A minibinder against a DUF3850 domain-containing protein

The binder covers a surface of nonpolar and aromatic side chains on the target's strands and loops, with a neighboring helix and several lysines and arginines among them. The target is a DUF3850 domain-containing protein from Eubacteriales, possibly one domain of it, and the binder is a helical protein of 94 residues.

Target sequence: MKLHELKILPKFYEKVTSGEKRFEIRKDDRHFKVGDLIRLSEFDNDYTGRDCLFEIIYKLDGGNYGLEKGYCILSIKPYRTDTYLGLTR

Starting binder: GLSPEVEAAIKEIVDEGIREFAEELEEDIDPEDEELARKLAAIYKSKNLDEMFKKINEMGFSEEERQEALDYLTTRFFSRADPRIEAYLAALNQ

Backbone model:
């Protein structure tokens, strides 16, 4: 299990923490694997100090559905978000 | 792992969702970034996912702009897609 650190804009940080954004499309320069963790850190010209953890539950490699080879679609789920973010579920 | 028939069914469902999304896009573009908003509107008026990604590649985006466009797509379309699409995408990894 590896931890990958990625940046995310504030408006999308709000969406991923609310559960509205359940997918990430990223260049697969990190060799993402199912079961790995992603830390999405809010970044707007600088880190805001907020981040949240997700587990990769599915990965679809590019070259399908028109997505460029070298990119991937990641399905993510919160990783202990009730502890990490204090969200009500 | 999936049969060609199942993969084609998934593609058809996704493509239909793209057309529905494109019809609604104009109302949801952030007006504060006029140039990006115009590019996004052109991208999201696509007939299918293949055309949409092709346009994203052709727009001359910086890496940051491309990632922002992809984040709009994943927030607005994939996350609003039929729950069966999510299940089918998950099954493609098995």
């Amino acid at each position: 299990m590896k931890l990958h650190e990625l940046k995310i804009l504030p408006k999308f940080y709000e969406k991923v923490t609310s559960g509205e954004k359940r997918f990430e499309i990223r260049k697969d320069d990190r060799h993402f694997k199912v079961g790995d963790l992603i830390r999405l850190s809010e970044f707007d010209n600088d880190y805001t100090g907020r981040d949240c953890l997700f587990e990769i539950i599915y990965k679809l490699d590019g070259g399908n559905y028109g997505l460029e080879k070298g990119y991937c679609i990641l399905s993510i789920k919160p990783y202990r978000t009730d502890t990490y973010l204090g969200l009500t579920r | 792992g999936l049969s060609p028939e199942v993969e084609a069914a998934i593609k058809e469902i996704v493509d239909e969702g793209i057309r529905e999304f494109a019809e609604e896009l104009e109302e949801d573009i952030d007006p504060e970034d006029e140039e990006l908003a115009r590019k996004l509107a052109a991208i999201y008026k696509s007939k299918n996912l293949d055309e949409m990604f092709k346009k994203i590649n052709e727009m001359g985006f910086s890496e940051e702009e491309r990632q922002e466009a992809l984040d709009y797509l994943t927030t607005r379309f994939f996350s609003r897609a039929d729950p069966r699409i999510e299940a089918y995408l998950a099954a493609l990894n098995q």

Every structure and every change in binding here is computed rather than measured. Each design makes swaps in the parent, the best binder so far, and swapped positions always belong to the binder.

The first design swaps R to E at position 66 and D to A at position 82, both in helix 4. R66 forms a salt bridge with target E68, while D82 has no steady contact. The design scores level with the parent, which stays. E66 hydrogen-bonds to target Y71 and A82 meets target F23, so new contacts may offset lost ones.

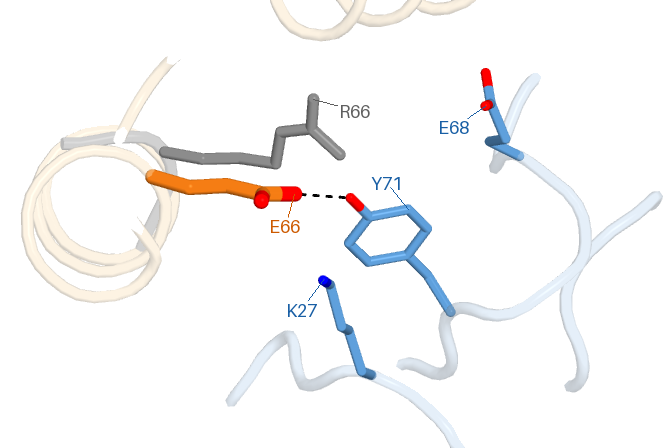
R to E at position 66 near target K27, E68 and Y71, with the old side chain gray, the new orange and target residues blue. Here and below, any dashes link polar atoms that lie close in one sampled model; the discussion ignores those that don't recur across predictions.

Next come Y to K at position 72 and A to R at position 90. Y72 hydrogen-bonds to target K11 and rests on target F12, and A90 touches target Y58. The pair is predicted to destabilize the complex. No reliable pose emerges, but a lysine beside target K11 could be repelled.

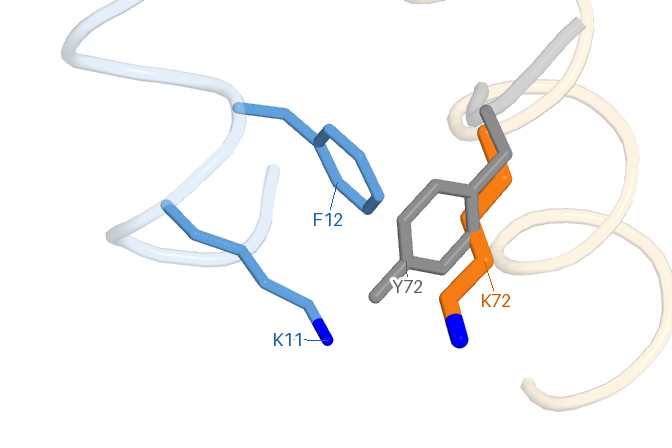
Y to K at position 72, with target K11 and F12.

Consider E to L at position 7 and T to Y at position 74. E7 grazes target Y65, while T74 hydrogen-bonds to target K21 and lies against target F23, E24 and I25. This design scores far below the parent. Its placement is uncertain, though tyrosine may be too large to fit against that strand.

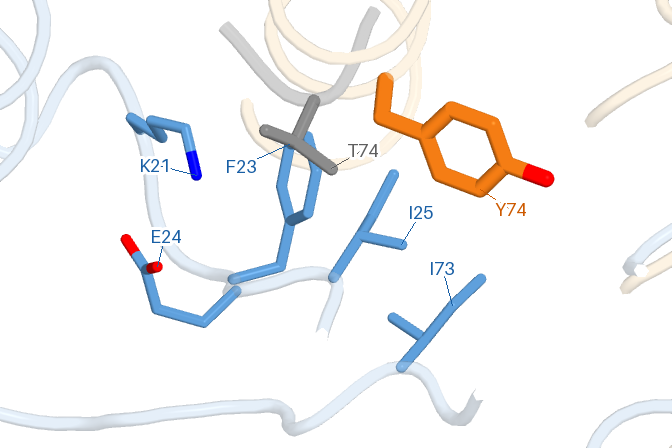
T to Y at position 74, with target K21, F23, E24 and I25.

Another design swaps S to Y at position 79 and E to W at position 86. S79 hydrogen-bonds to the backbone of target E20 and R22, and E86 pairs with target R22 and touches target F23. It scores below the parent, without a dependable structure. Two large rings probably serve these polar partners poorly.

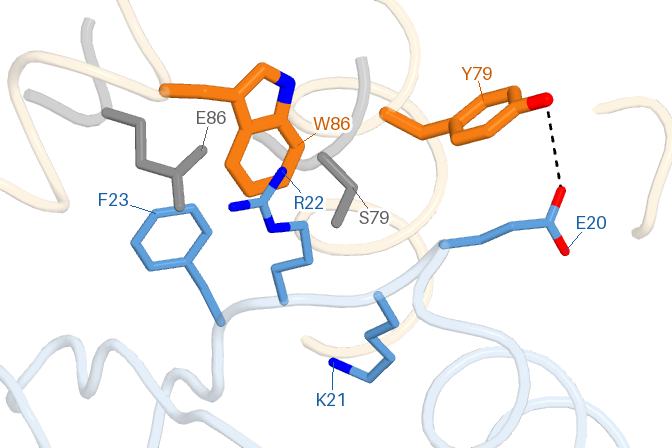
S to Y at position 79 and E to W at position 86, with target E20 through F23.

Now take Q to I at position 67 and D to E at position 71. Q67 hydrogen-bonds to the backbone of target I25 and touches target R26. D71 forms a salt bridge with target K21, against target F12 and near target E24. The swaps are predicted to destabilize the complex greatly. The geometry is unresolved, but isoleucine cannot make glutamine's hydrogen bond, and the longer acid may be misplaced.

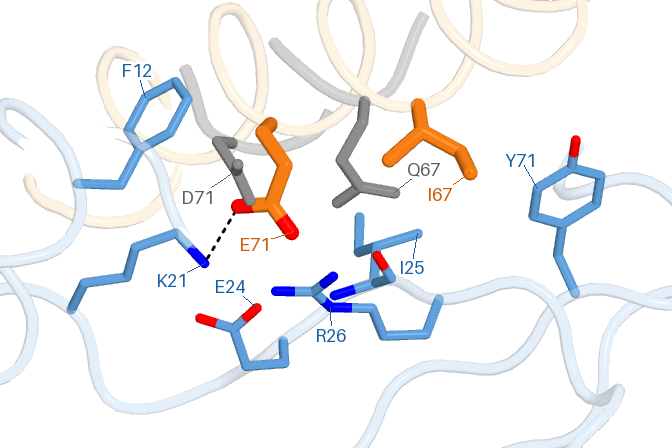
Q to I at position 67 and D to E at position 71, with target F12, K21, I25 and R26.

L to R at position 70 comes with L to W at position 92. L70 lies on target I25 and Y71, and L92 on target L60 and Y65. The result scores far below the parent. With no trustworthy pose, one guess is that arginine's charge is costly on a nonpolar patch.

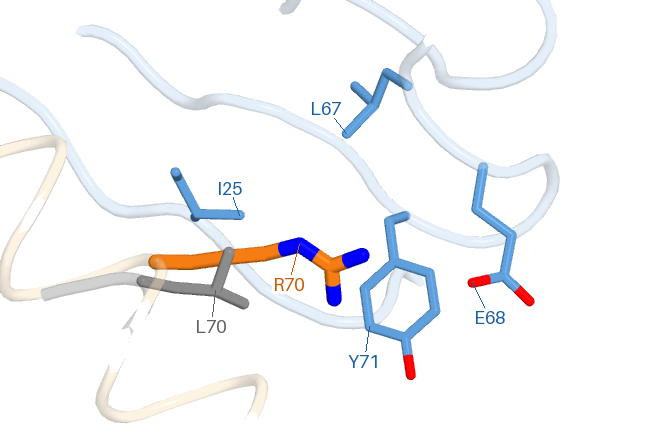
L to R at position 70, with target I25, L67, E68 and Y71.

The swaps D to L at position 71 and T to E at position 74 replace two polar partners of target K21. They are predicted to destabilize the complex severely. The new contacts are unknown, but leucine gives up a salt bridge, and glutamate may crowd the strand near acidic target E24.

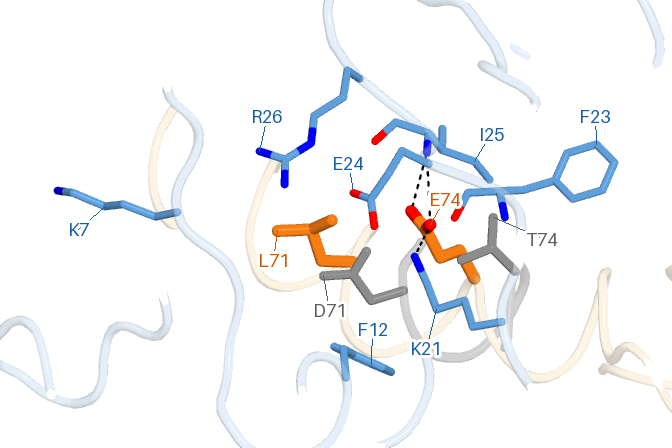
D to L at position 71 and T to E at position 74, with target K21, F23, E24 and I25.

A to E at position 42, in helix 2, joins D to A at position 82. Neither old residue contacts the target steadily. This design scores far above the parent and replaces it. A82 now meets target R22, while E42 makes no steady contact. Elsewhere, binder L2 reaches target Y58 and binder E7 gains a backbone hydrogen bond with target Y65. Alanine may let the helix settle better, but it brought no net gain alongside the swap at 66, so neither swap earns sole credit.

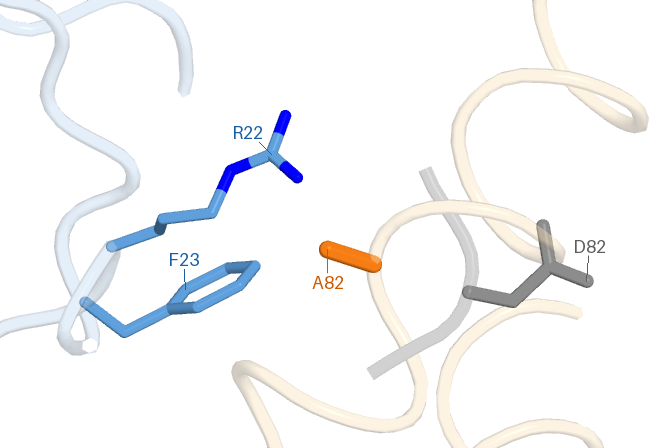
D to A at position 82, with target R22 and F23 and the old binder laid onto the new pose.

The parent, now carrying E42 and A82, receives Q to K at position 67 and I to S at position 85. Q67 hydrogen-bonds to the backbone of target I25, and I85 brushes target F23 and Y58. The pair is predicted to destabilize the complex strongly, and the binder cannot be placed reliably. Lysine may be a poor substitute for the amide, and serine may weaken the helix.

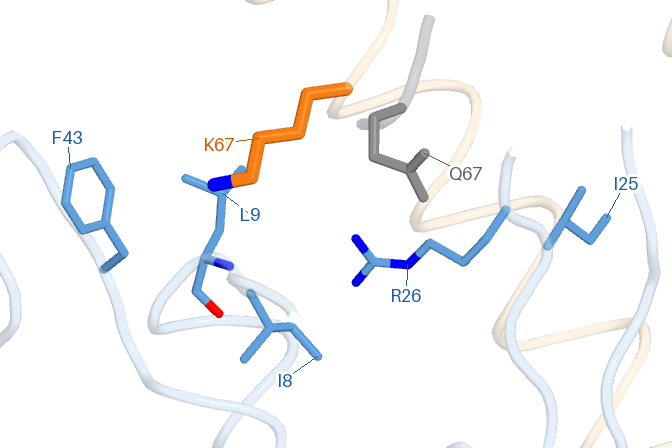
Q to K at position 67, laid onto the parent's pose, with target I25 and R26.

The next design swaps E to L at position 68 and F to M at position 78. Binder E68 forms a salt bridge with target K11 and touches target L9 and F12, while F78 sits on target F23 and I73. It scores far below the parent. L68 retains only target F12, and M78 only target F23, so lost charge pairing and thinner packing probably both contribute.

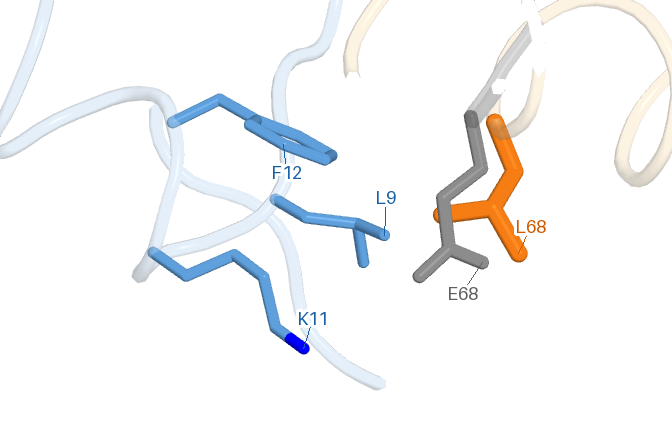
E to L at position 68, with target L9, K11 and F12.

Consider L to I at position 70 and I to L at position 85. L70 touches target I25 and Y71, and I85 skims target F23 and Y58. The design scores below the parent. I70 keeps both partners and L85 rests on target F23, but binder E7 and D50 lose their backbone hydrogen bonds with target Y65. Altered branching may shift the binder.

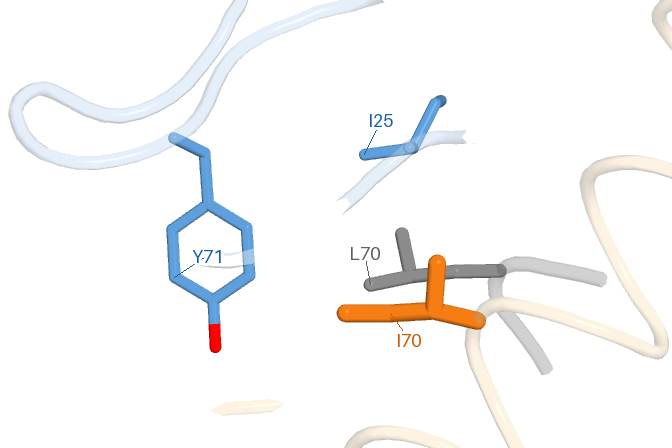
L to I at position 70, with target I25 and Y71.

E to F at position 68 is paired with S to L at position 79. Binder E68 bridges to target K11, and S79 hydrogen-bonds to the backbone of target E20 and R22. These swaps are predicted to destabilize the complex greatly. No firm pose results, but neither new side chain can supply those polar bonds, which likely matters.

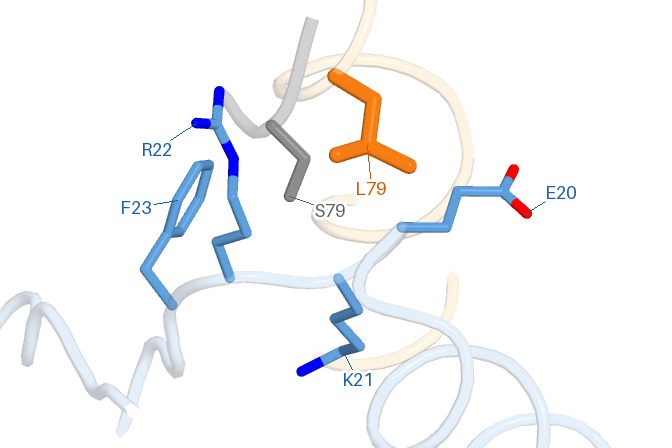
S to L at position 79, with target E20 through F23.

Now come E to P at position 63 and A to I at position 82. E63 forms a salt bridge with target K27, and A82 touches target R22. This design scores far below the parent. I82 reaches target R22 and F23, while P63 has no steady partner. The lost bridge, proline's effect on the helix or the bulk at 82 could be responsible.

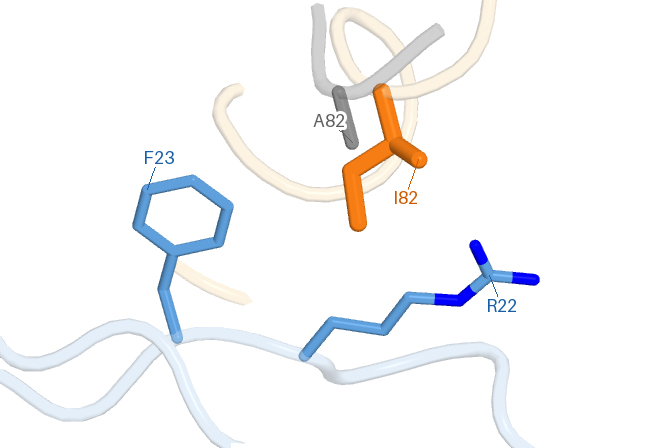
A to I at position 82, with target R22 and F23.

Take Y to R at position 72 and E to A at position 86. Y72 contacts target K11 and F12, and E86 pairs with target R22. The combination is predicted to destabilize the complex sharply, leaving its arrangement uncertain. Adding a base and removing an acid probably suits this positive surface badly.

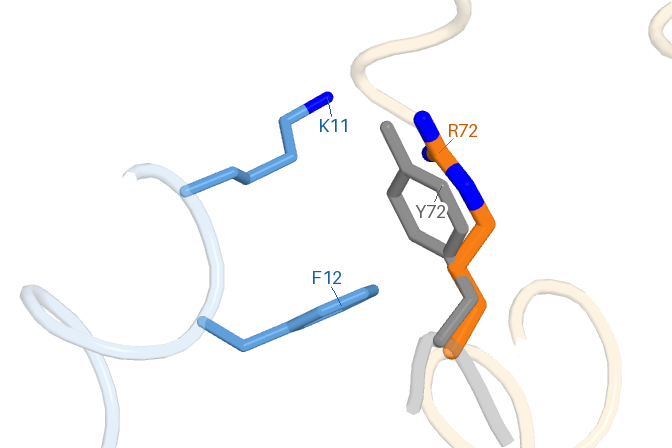
Y to R at position 72, with target K11 and F12.

D to N at position 30, in a loop, accompanies E to V at position 86. The old acids form salt bridges with target K11 and R22, respectively. The design scores far below the parent. Losing both bridges is a plausible cause, though there is no reliable structure to inspect.

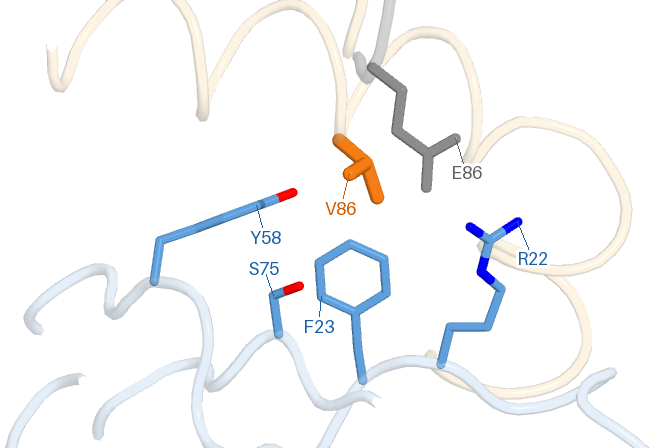
E to V at position 86, laid onto the parent's pose, with target R22, F23 and Y58.

Another design swaps D to N at position 71 and E to R at position 86, the partners of target K21 and R22. It is predicted to destabilize the complex heavily. The pose is unclear, but both salt bridges are presumably gone, and R86 may repel target R22.

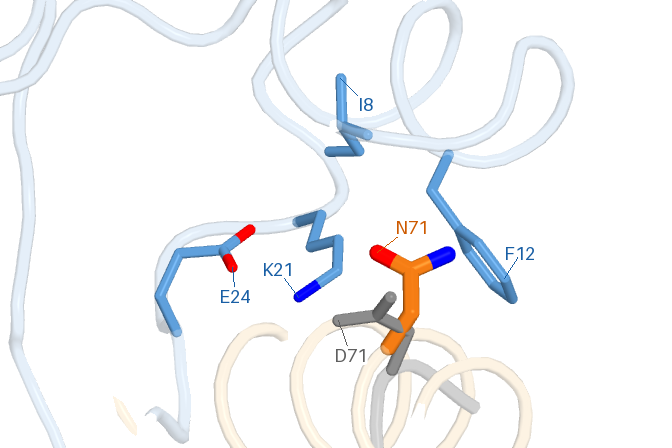
D to N at position 71, laid onto the parent's pose, with target F12, K21 and E24.

Next are D to A at position 50, in helix 3, and T to A at position 74. D50 touches target Y65 and hydrogen-bonds to the backbone of target Y65 and G66. T74 hydrogen-bonds to target K21 and lies on target F23 and I25. The design scores above the parent and replaces it. A50 keeps the backbone bond to target Y65, A74 keeps its packing, and binder F78 reaches target I25. Several hydrogen bonds disappear, so a closer nonpolar fit may outweigh them, though neither swap is tested alone.

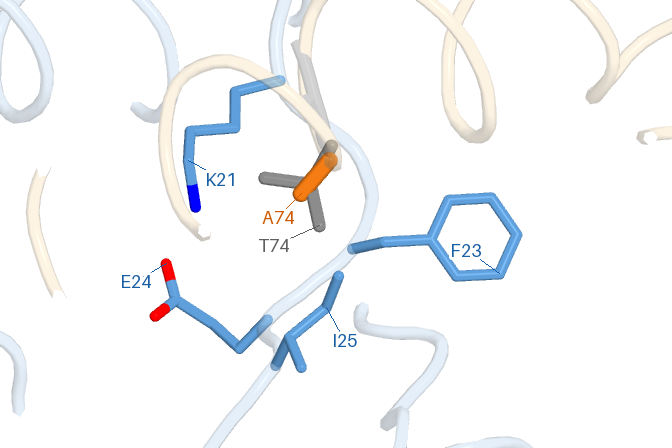
T to A at position 74, with target K21, F23, E24 and I25.

This design is the best overall. It carries E42, A50, A74 and A82, scores far above the start, and has a confidently predicted interface.

Final binder: GLSPEVEAAIKEIVDEGIREFAEELEEDIDPEDEELARKLAEIYKSKNLAEMFKKINEMGFSEEERQEALDYLATRFFSRAAPRIEAYLAALNQ

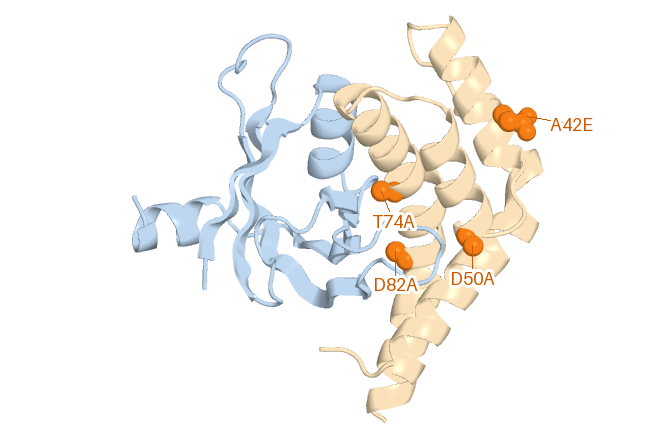
The final complex, with the target pale blue, the binder pale orange and side chains that differ from the start as orange spheres.

The predictions favor a binder that lays helix 4 across the target's nonpolar patch, with leucine at 70 on target I25 and Y71 and phenylalanine at 78 on target F23, I25 and I73. Binder F53 adds packing from helix 3. Around this center they favor acids at 68, 71 and 86, facing target K11, K21 and R22, along with tyrosine at 72 against target F12. Glutamine at 67 and serine at 79 supply hydrogen bonds to the target's backbone.

Small side chains appear to suit positions 50, 74 and 82. The predictions argue against bulk at 74 or 79, positive charge at 67, 70, 72 or 86, and replacing the acids that pair with the target's lysines and arginines. Because swaps always come in pairs, the firmest lessons are the repeated ones: every design that replaces binder D71 or E86 scores below its parent.